Side-chain replacements in a minibinder against a Hymenobacter antitoxin-domain protein

The target is an antitoxin Xre/MbcA/ParS-like toxin-binding domain-containing protein from Hymenobacter, or possibly one domain of it: MSTPDLKLLLTTPNVSAYYDSSNDWLYLNWHGELDLDRLRKSCLQIVLCLVARRYKRILNDNTDLTKATPDVVPWLATELLPYMKLVGIEYMAWILSPNLDVQNEAEAALEEITKPVVAVFEDMASAYEWLSSVNFQPPGMLTSSGGLDQIMSVLKNRIMHLGGKMW

The starting design is a 67-residue minibinder: MFNEPGADFYARFIAPSGNVYVLGVDDDDEDALPALMAKLRAIRDDDGDDDAEYDVTFYDTEEEALA

Computed backbone of the complex, before any changes:
Amino acid sequence: MSTPDLKLLLTTPNVSAYYDSSNDWLYLNWHGELDLDRLRKSCLQIVLCLVARRYKRILNDNTDLTKATPDVVPWLATELLPYMKLVGIEYMAWILSPNLDVQNEAEAALEEITKPVVAVFEDMASAYEWLSSVNFQPPGMLTSSGGLDQIMSVLKNRIMHLGGKMW
Amino acid sequence: MFNEPGADFYARFIAPSGNVYVLGVDDDDEDALPALMAKLRAIRDDDGDDDAEYDVTFYDTEEEALA
């Protein structure tokens, strides 16, 4: 159920995406049974939203996700996250599915992700609180010149492949 | 499953300038993201404002997107 501050952006069989105007972040509510084909199709629409409006933060809610095939999270990590990073996403709060198989696969795949910053939670309240507070995170994320230089380098390369207009 | 010609869904972008763009997305291709980025480049080239934020809406058919 959306609140007065949520604007519905898209709906696919597996995801509802909202702009949260009170917090200025993208809220993704995944549900049902997900395989790679369905994930890829939903992600194309999500990417269009990310290009249309720049977001820094995503609240990625998997609490209603009942099944995911083993290739779903690896694909997201290797194929989608570079585009999310490129368009300006800095932080993602990942709320785990209560389904243990789905949860375990997500945890394993996300352990090696460093950009964007992905933090994993078992409940909405913890994720919401963390994502609300990231503007006050220790300087290590924003003051690392190596990290910032890396982001700018990846962004420049991706803009060239995207035709250079987004830079 | 056969990939059919044409788009699986359509996105309508409305620029702050008032320009409206409709693009079709074929989501059966593993290379759909690079193809999508090329289409977005064409939209930005036509609109001419590299910093524009677009309002985006999705439709099942081109007729709905153009309505």
């Amino acid at each position: 159920m959306s609140t007065p501050d949520l604007k519905l952006l898209l709906t696919t069989p597996n995801v509802s995406a909202y702009y949260d105007s009170s917090n200025d972040w993208l809220y993704l509510n995944w549900h049902g049974e997900l395989d790679l084909d369905r994930l890829r199709k939903s992600c194309l629409q999500i990417v269009l939203c990310l290009v249309a409006r720049r977001y820094k933060r995503i609240l990625n809610d998997n609490t209603d996700l009942t099944k995911a095939t083993p290739d779903v999270v690896p694909w997201l990590a290797t194929e989608l996250l570079p585009y999310m990073k490129l368009v300006g996403i800095e932080y993602m709060a990942w709320i785990l599915s209560p389904n243990l198989d789905v949860q375990n696969e997500a945890e394993a795949a996300l352990e090696e992700i460093t950009k964007p910053v992905v933090a994993v939670f078992e409940d909405m309240a913890s994720a919401y609180e963390w994502l609300s507070s990231v503007n006050f995170q220790p300087p290590g994320m924003l003051t690392s010149s190596g990290g910032l230089d890396q982001i700018m380098s990846v962004l420049k390369n991706r803009i060239m492949h995207l035709g250079g207009k987004m830079w | 499953m056969f990939n059919e010609p044409g788009a699986d869904f359509y996105a309508r972008f409305i620029a702050p300038s008032g320009n409206v763009y409709v693009l079709g997305v074929d989501d059966d291709d593993e290379d759909a993201l690079p193809a999508l980025m090329a289409k977005l480049r064409a939209i930005r080239d036509d609109d001419g404002d590299d910093d524009a934020e677009y309002d985006v809406t999705f439709y099942d058919t081109e007729e709905e997107a153009l309505a």

The site centers on a target helix whose L44, V47, L48, V51 and A52 form a hydrophobic patch, flanked by the basic R40 and K41 at one end and R53 and R54 at the other. The binder covers one side of this patch with strand residues, including F9, F13, V56 and F58, and the other with L33, L36 and L40 of its first helix. Acidic binder loops lie near both basic ends. All structures and binding effects described here are computed, and would need experiments to confirm them.

Round 1 tests D51->E in a binder loop, where the aspartate only grazes target R54. The replacement is predicted to be neutral and is not kept. The glutamate finds no steady partner, although the binder shifts and its R41 meets target M152.

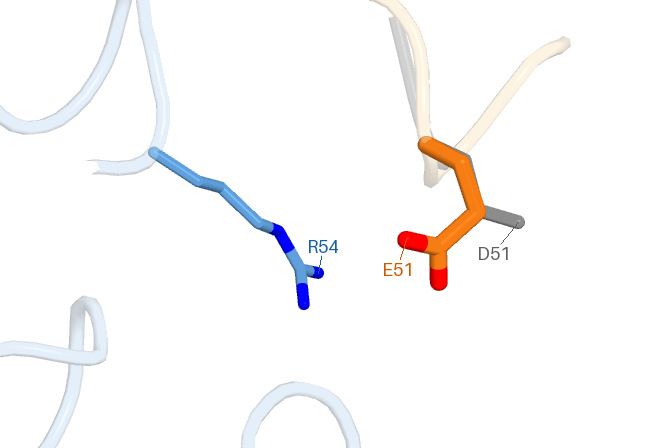
D51->E near target R54, with the old side chain in gray, the new one in orange and the target in blue. The close-ups each come from a single predicted structure, whose polar contacts are dashed; the text follows the consensus of the predictions, so the two can differ.

In round 2, R44->A shortens a side chain on the binder's first helix that hydrogen-bonds to the backbone of target V51. Computed binding goes down, and the starting design remains the running best. The variant cannot be placed reliably on the target, but alanine has no side-chain donor, so loss of that bond is a plausible cause.

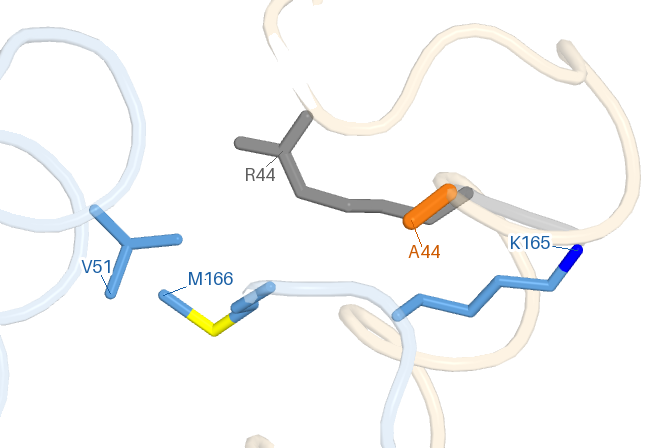
R44->A, shown with target V51, K165 and M166.

Round 3 makes F13->M on the binder's first strand, where the ring rests against target L48 and A52. The predicted effect is negative. No dependable model of the complex emerges, so it is only a conjecture that methionine is too flexible for this position.

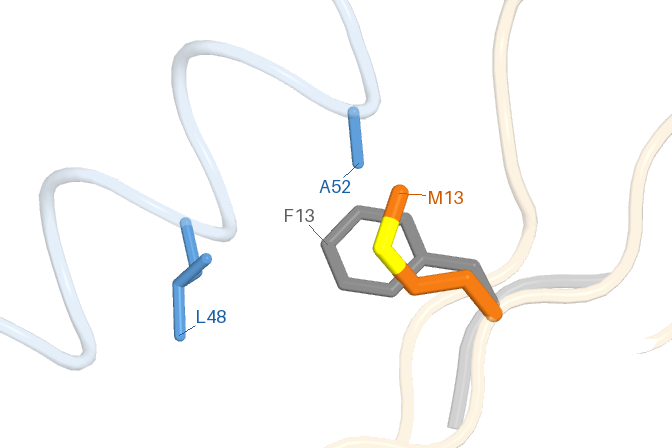
F13->M, shown with target L48 and A52.

On the same strand, round 4 applies F9->V to a ring that lies against target Q45 and L48. This is predicted to diminish binding. The variant's binding mode is uncertain, though a short, branched valine probably cannot cover the same surface.

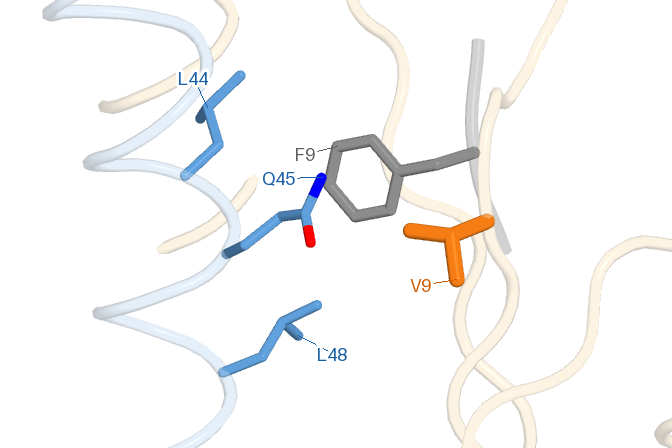
F9->V beside target L44, Q45 and L48.

Round 5 tries F9->L, giving the same contact with target Q45 and L48 a longer aliphatic side chain than valine. Computed binding again falls below that of the starting design, with no well-defined complex. Together, the two variants suggest that binder position 9 needs size or a flat aromatic face as well as hydrophobicity.

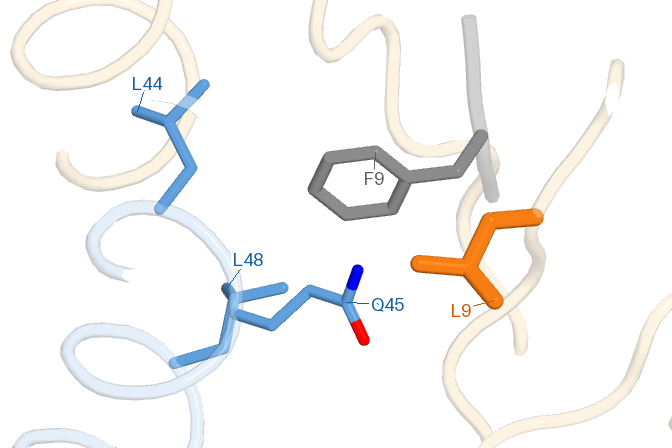
F9->L beside target L44, Q45 and L48.

In round 6, D28->E lengthens a binder loop residue that has only marginal contact with target R40. Computed binding is essentially unchanged, and the aspartate stays. In a shifted complex, the glutamate forms a salt bridge with target K41 but also approaches target D37, so attraction and repulsion may cancel.

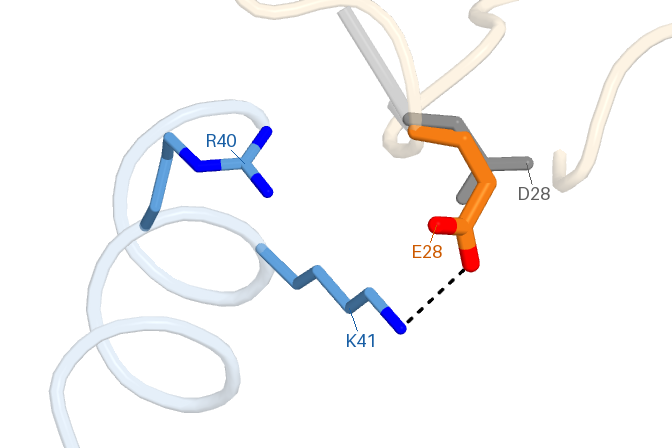
D28->E near target R40 and K41.

Round 7 returns to the binder ring that contacts target L48 and A52, this time with F13->L. The replacement is predicted to be beneficial, and the variant becomes the running best. The leucine itself only brushes target L48 and V51, but the binder settles differently. Its D51 forms a salt bridge with target R54, and its E53 reaches target A52 and the R54 backbone, while some contacts with target R40, L48 and Y83 are lost. Leucine may allow a better overall seating by being smaller than phenylalanine yet less flexible than methionine.

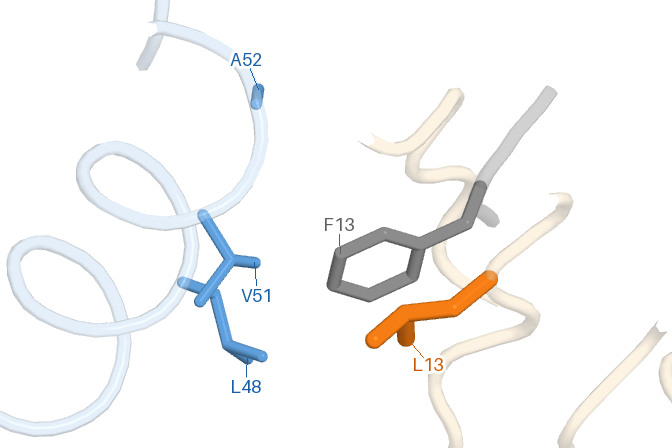
F13->L, shown with target L48, V51 and A52.

Round 8 introduces E30->H in a binder loop, where the glutamate sits at the fringe of target R40. Relative to the running best, computed binding goes down. The histidine lies against target R40 and hydrogen-bonds to it, while binder L33 loses target W75 and binder E53 no longer packs against target R54. A negative charge near the arginine may be worth more than the added direct contact.

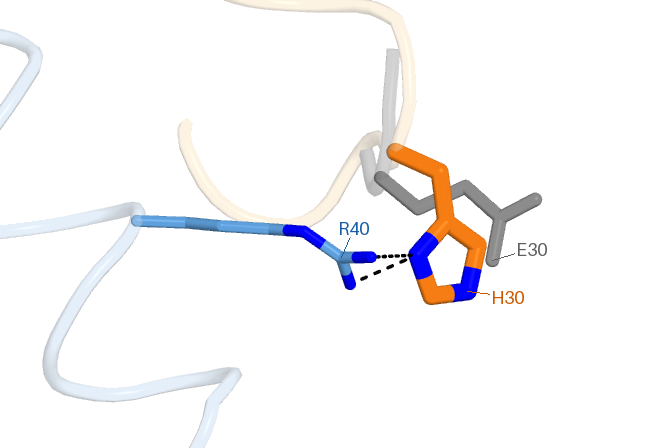
E30->H next to target R40.

Round 9 makes Y54->M at a binder loop residue that, in the running best, leans on target V51 and shares a backbone hydrogen bond with it. The predicted effect is strongly negative. Methionine makes a backbone bond to target A52 instead but does not reproduce the packing, and the neighboring binder E53 loses its contacts with target A52 and the R54 backbone. The tyrosine ring probably helps hold this loop against the end of the target helix.

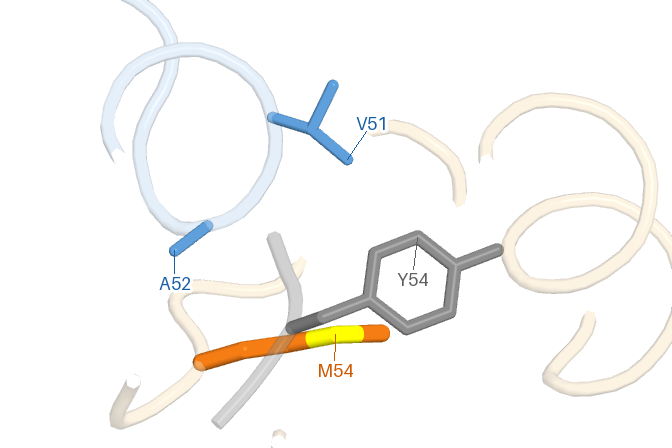
Y54->M beside target V51 and A52.

In round 10, V56->L alters a residue on the binder's third strand whose only partner is target A52. Computed binding goes up, and the replacement joins L13 in the running best. The leucine spans target L48, C49 and A52, suggesting that its extra reach fills space that valine leaves open. The binder's helix also regains contacts with target L48, V51 and Y83, although the bonds to target R54 gained in round 7 disappear.

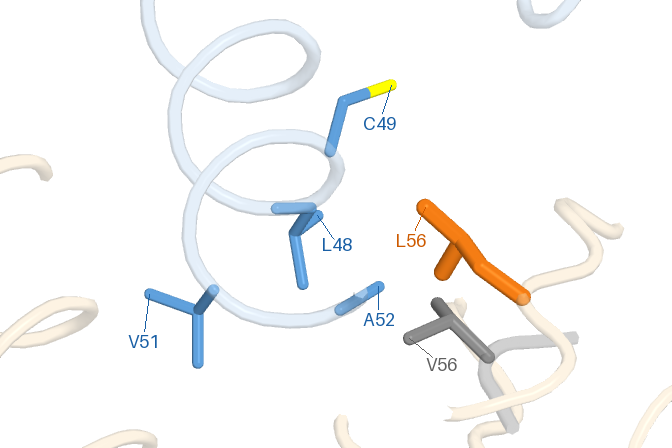
V56->L among target L48, C49, V51 and A52.

Round 11 tests F9->W at the first-strand position that covers target Q45 and L48. It is predicted to boost binding and is carried forward with binder L13 and L56. The indole keeps both partners and extends to target L44, which binder V25 no longer touches. This fits the valine and leucine results, since a broad aromatic face appears to suit this stretch of helix better than a smaller aliphatic group.

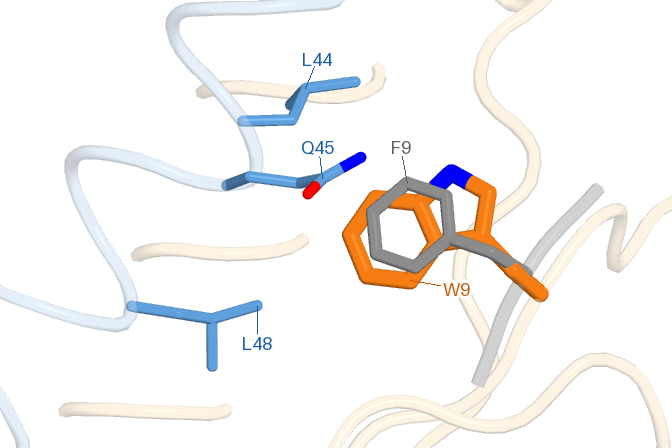
F9->W beside target L44, Q45 and L48.

Round 12 exchanges isomers with L13->I, where the binder's leucine now makes only glancing contact with target L48 and A52. Computed binding drops sharply. Isoleucine still grazes target L48, so the contacts do not explain so large a change. Branching next to the backbone may disturb the binder's own packing.

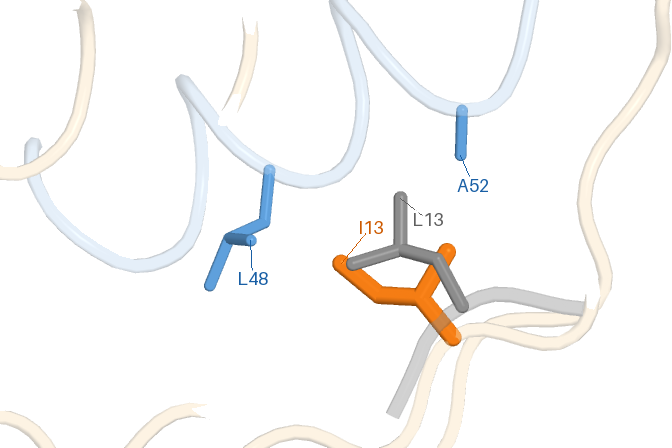
L13->I, shown with target L48 and A52.

In round 13, L36->K changes a residue on the binder's helix that sits against target L44, V47 and L48. The replacement is predicted to be highly deleterious. Lysine makes no lasting contact, and despite some new packing elsewhere, binder D28 and D29 lose their bonds to target K41 and R40, respectively. The likely cause is the cost of burying a charge in the middle of the hydrophobic patch.

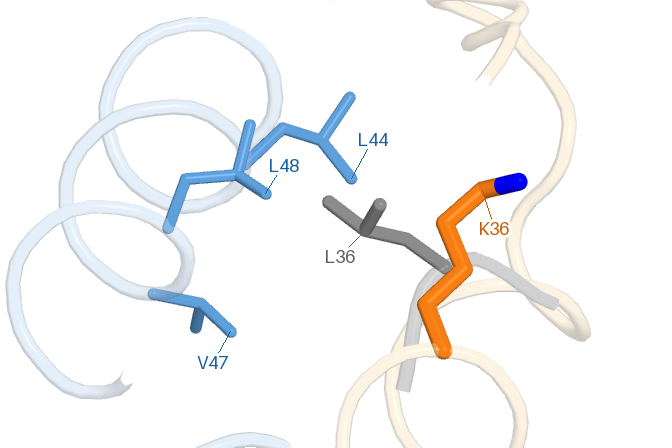
L36->K opposite target L44, V47 and L48.

Round 14 adds a hydroxyl through F58->Y, on a third-strand ring that touches target L10, Q45 and L48. The predicted effect is neutral, so phenylalanine is retained. Tyrosine preserves those contacts and adds a hydrogen bond to the backbone of target Q45, which may only repay the cost of removing water from the hydroxyl.

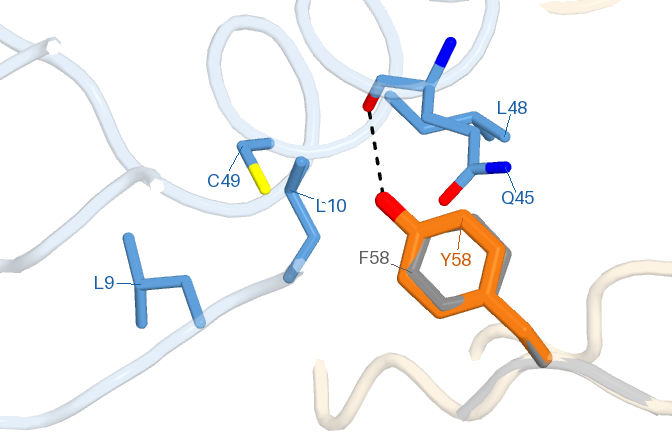
F58->Y among target L9, L10, Q45, L48 and C49.

Round 15 places P34->E near the start of the binder's first helix, where the proline lightly touches target Y83. Computed binding goes down markedly. The glutamate forms a salt bridge with target K156, and other salt bridges appear as the binder shifts, but binder W9 loses target L44 and binder A11 loses target L48. Proline may set the helix geometry that supports this central packing, for which peripheral charge pairs seem a poor substitute.

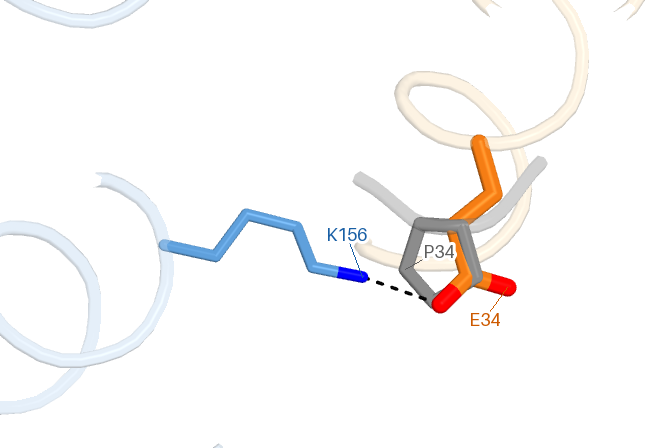
P34->E, shown with target K156.

In round 16, D27->L replaces a binder loop residue that lies against target K41 and hydrogen-bonds through its backbone to target R40. This is predicted to diminish binding greatly. The modelled complex is too uncertain for its contacts to be read. Leucine removes a negative charge beside two basic residues and may also change the loop's shape.

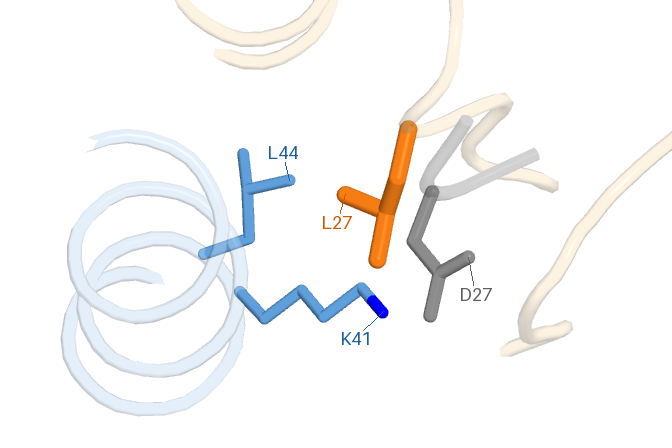
D27->L near target K41 and L44.

Round 17 tries L56->M, where the binder's leucine contacts target L48, C49 and A52. The predicted effect is negative. Methionine reaches the same residues, but binder L36 loses its contact with target L48. Leucine seems to combine the reach that valine lacks with a firmer shape than methionine offers.

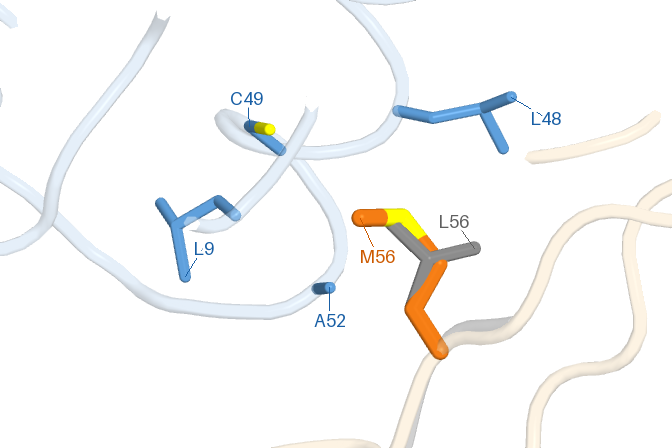
L56->M among target L9, L48, C49 and A52.

Round 18 makes E30->W at the binder loop glutamate that just reaches target R40. Computed binding falls steeply. The tryptophan lies against target R40, C43, L44 and W75, but the binder moves, and its D27, D28 and D29 lose their bonds to target R40 and K41. As with histidine, more contact at this position apparently fails to offset the lost charge and the disruption elsewhere.

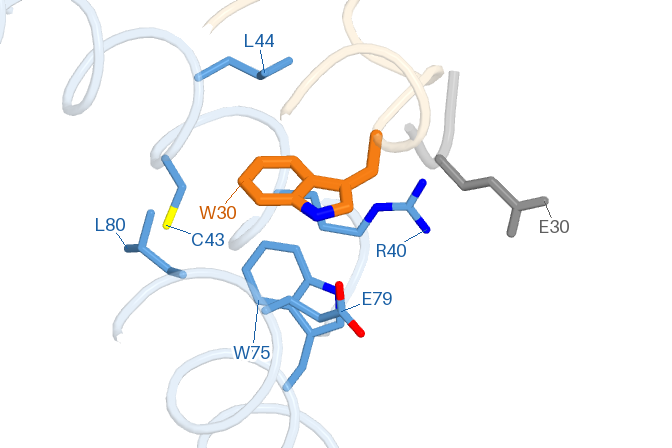
E30->W, shown with target R40, C43, L44, W75, E79 and L80.

The best design overall carries F9->W, F13->L and V56->L, with a confidently modelled interface and computed binding far above that of the start: MFNEPGADWYARLIAPSGNVYVLGVDDDDEDALPALMAKLRAIRDDDGDDDAEYDLTFYDTEEEALA

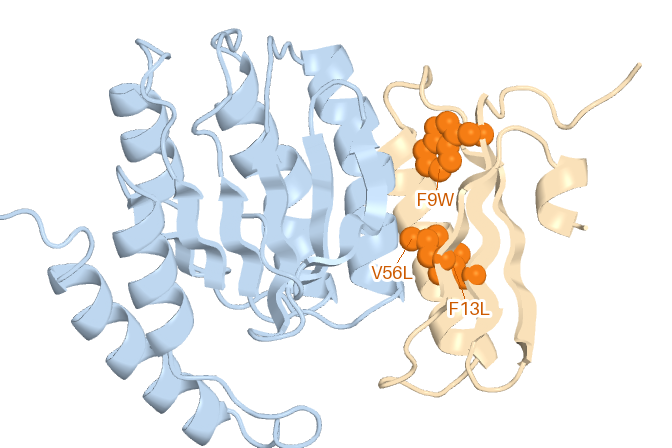
The whole final complex, with the target in pale blue, the binder in pale orange and the side chains that differ from the start as orange spheres.

Against this target, the predictions favor close hydrophobic coverage of the helix from L44 to A52. On the binder's strands, that means a large aromatic at position 9, with tryptophan the best of those tried, leucine at 56, and phenylalanine or tyrosine at 58. Position 13 makes little direct contact yet favors leucine over phenylalanine, methionine and isoleucine. On the binder's helix, L33, L36, M37 and L40 supply the other nonpolar face, which extends to target W75 and Y83.

At the edges, the predictions favor keeping the binder's acidic loop from D27 to E30 beside target R40 and K41, and binder R44, E53 and Y54 around target V51 to R53. Glutamate is tolerated in place of binder D28 or D51, with no predicted gain. The changes to avoid in the binder are a charge at 36, smaller aliphatic residues at 9, loss of the ring at 54 or the proline at 34, and bulky uncharged residues at 27 or 30. Added contacts at the rim are not predicted to help when they cost the central packing or the loop's polar bonds.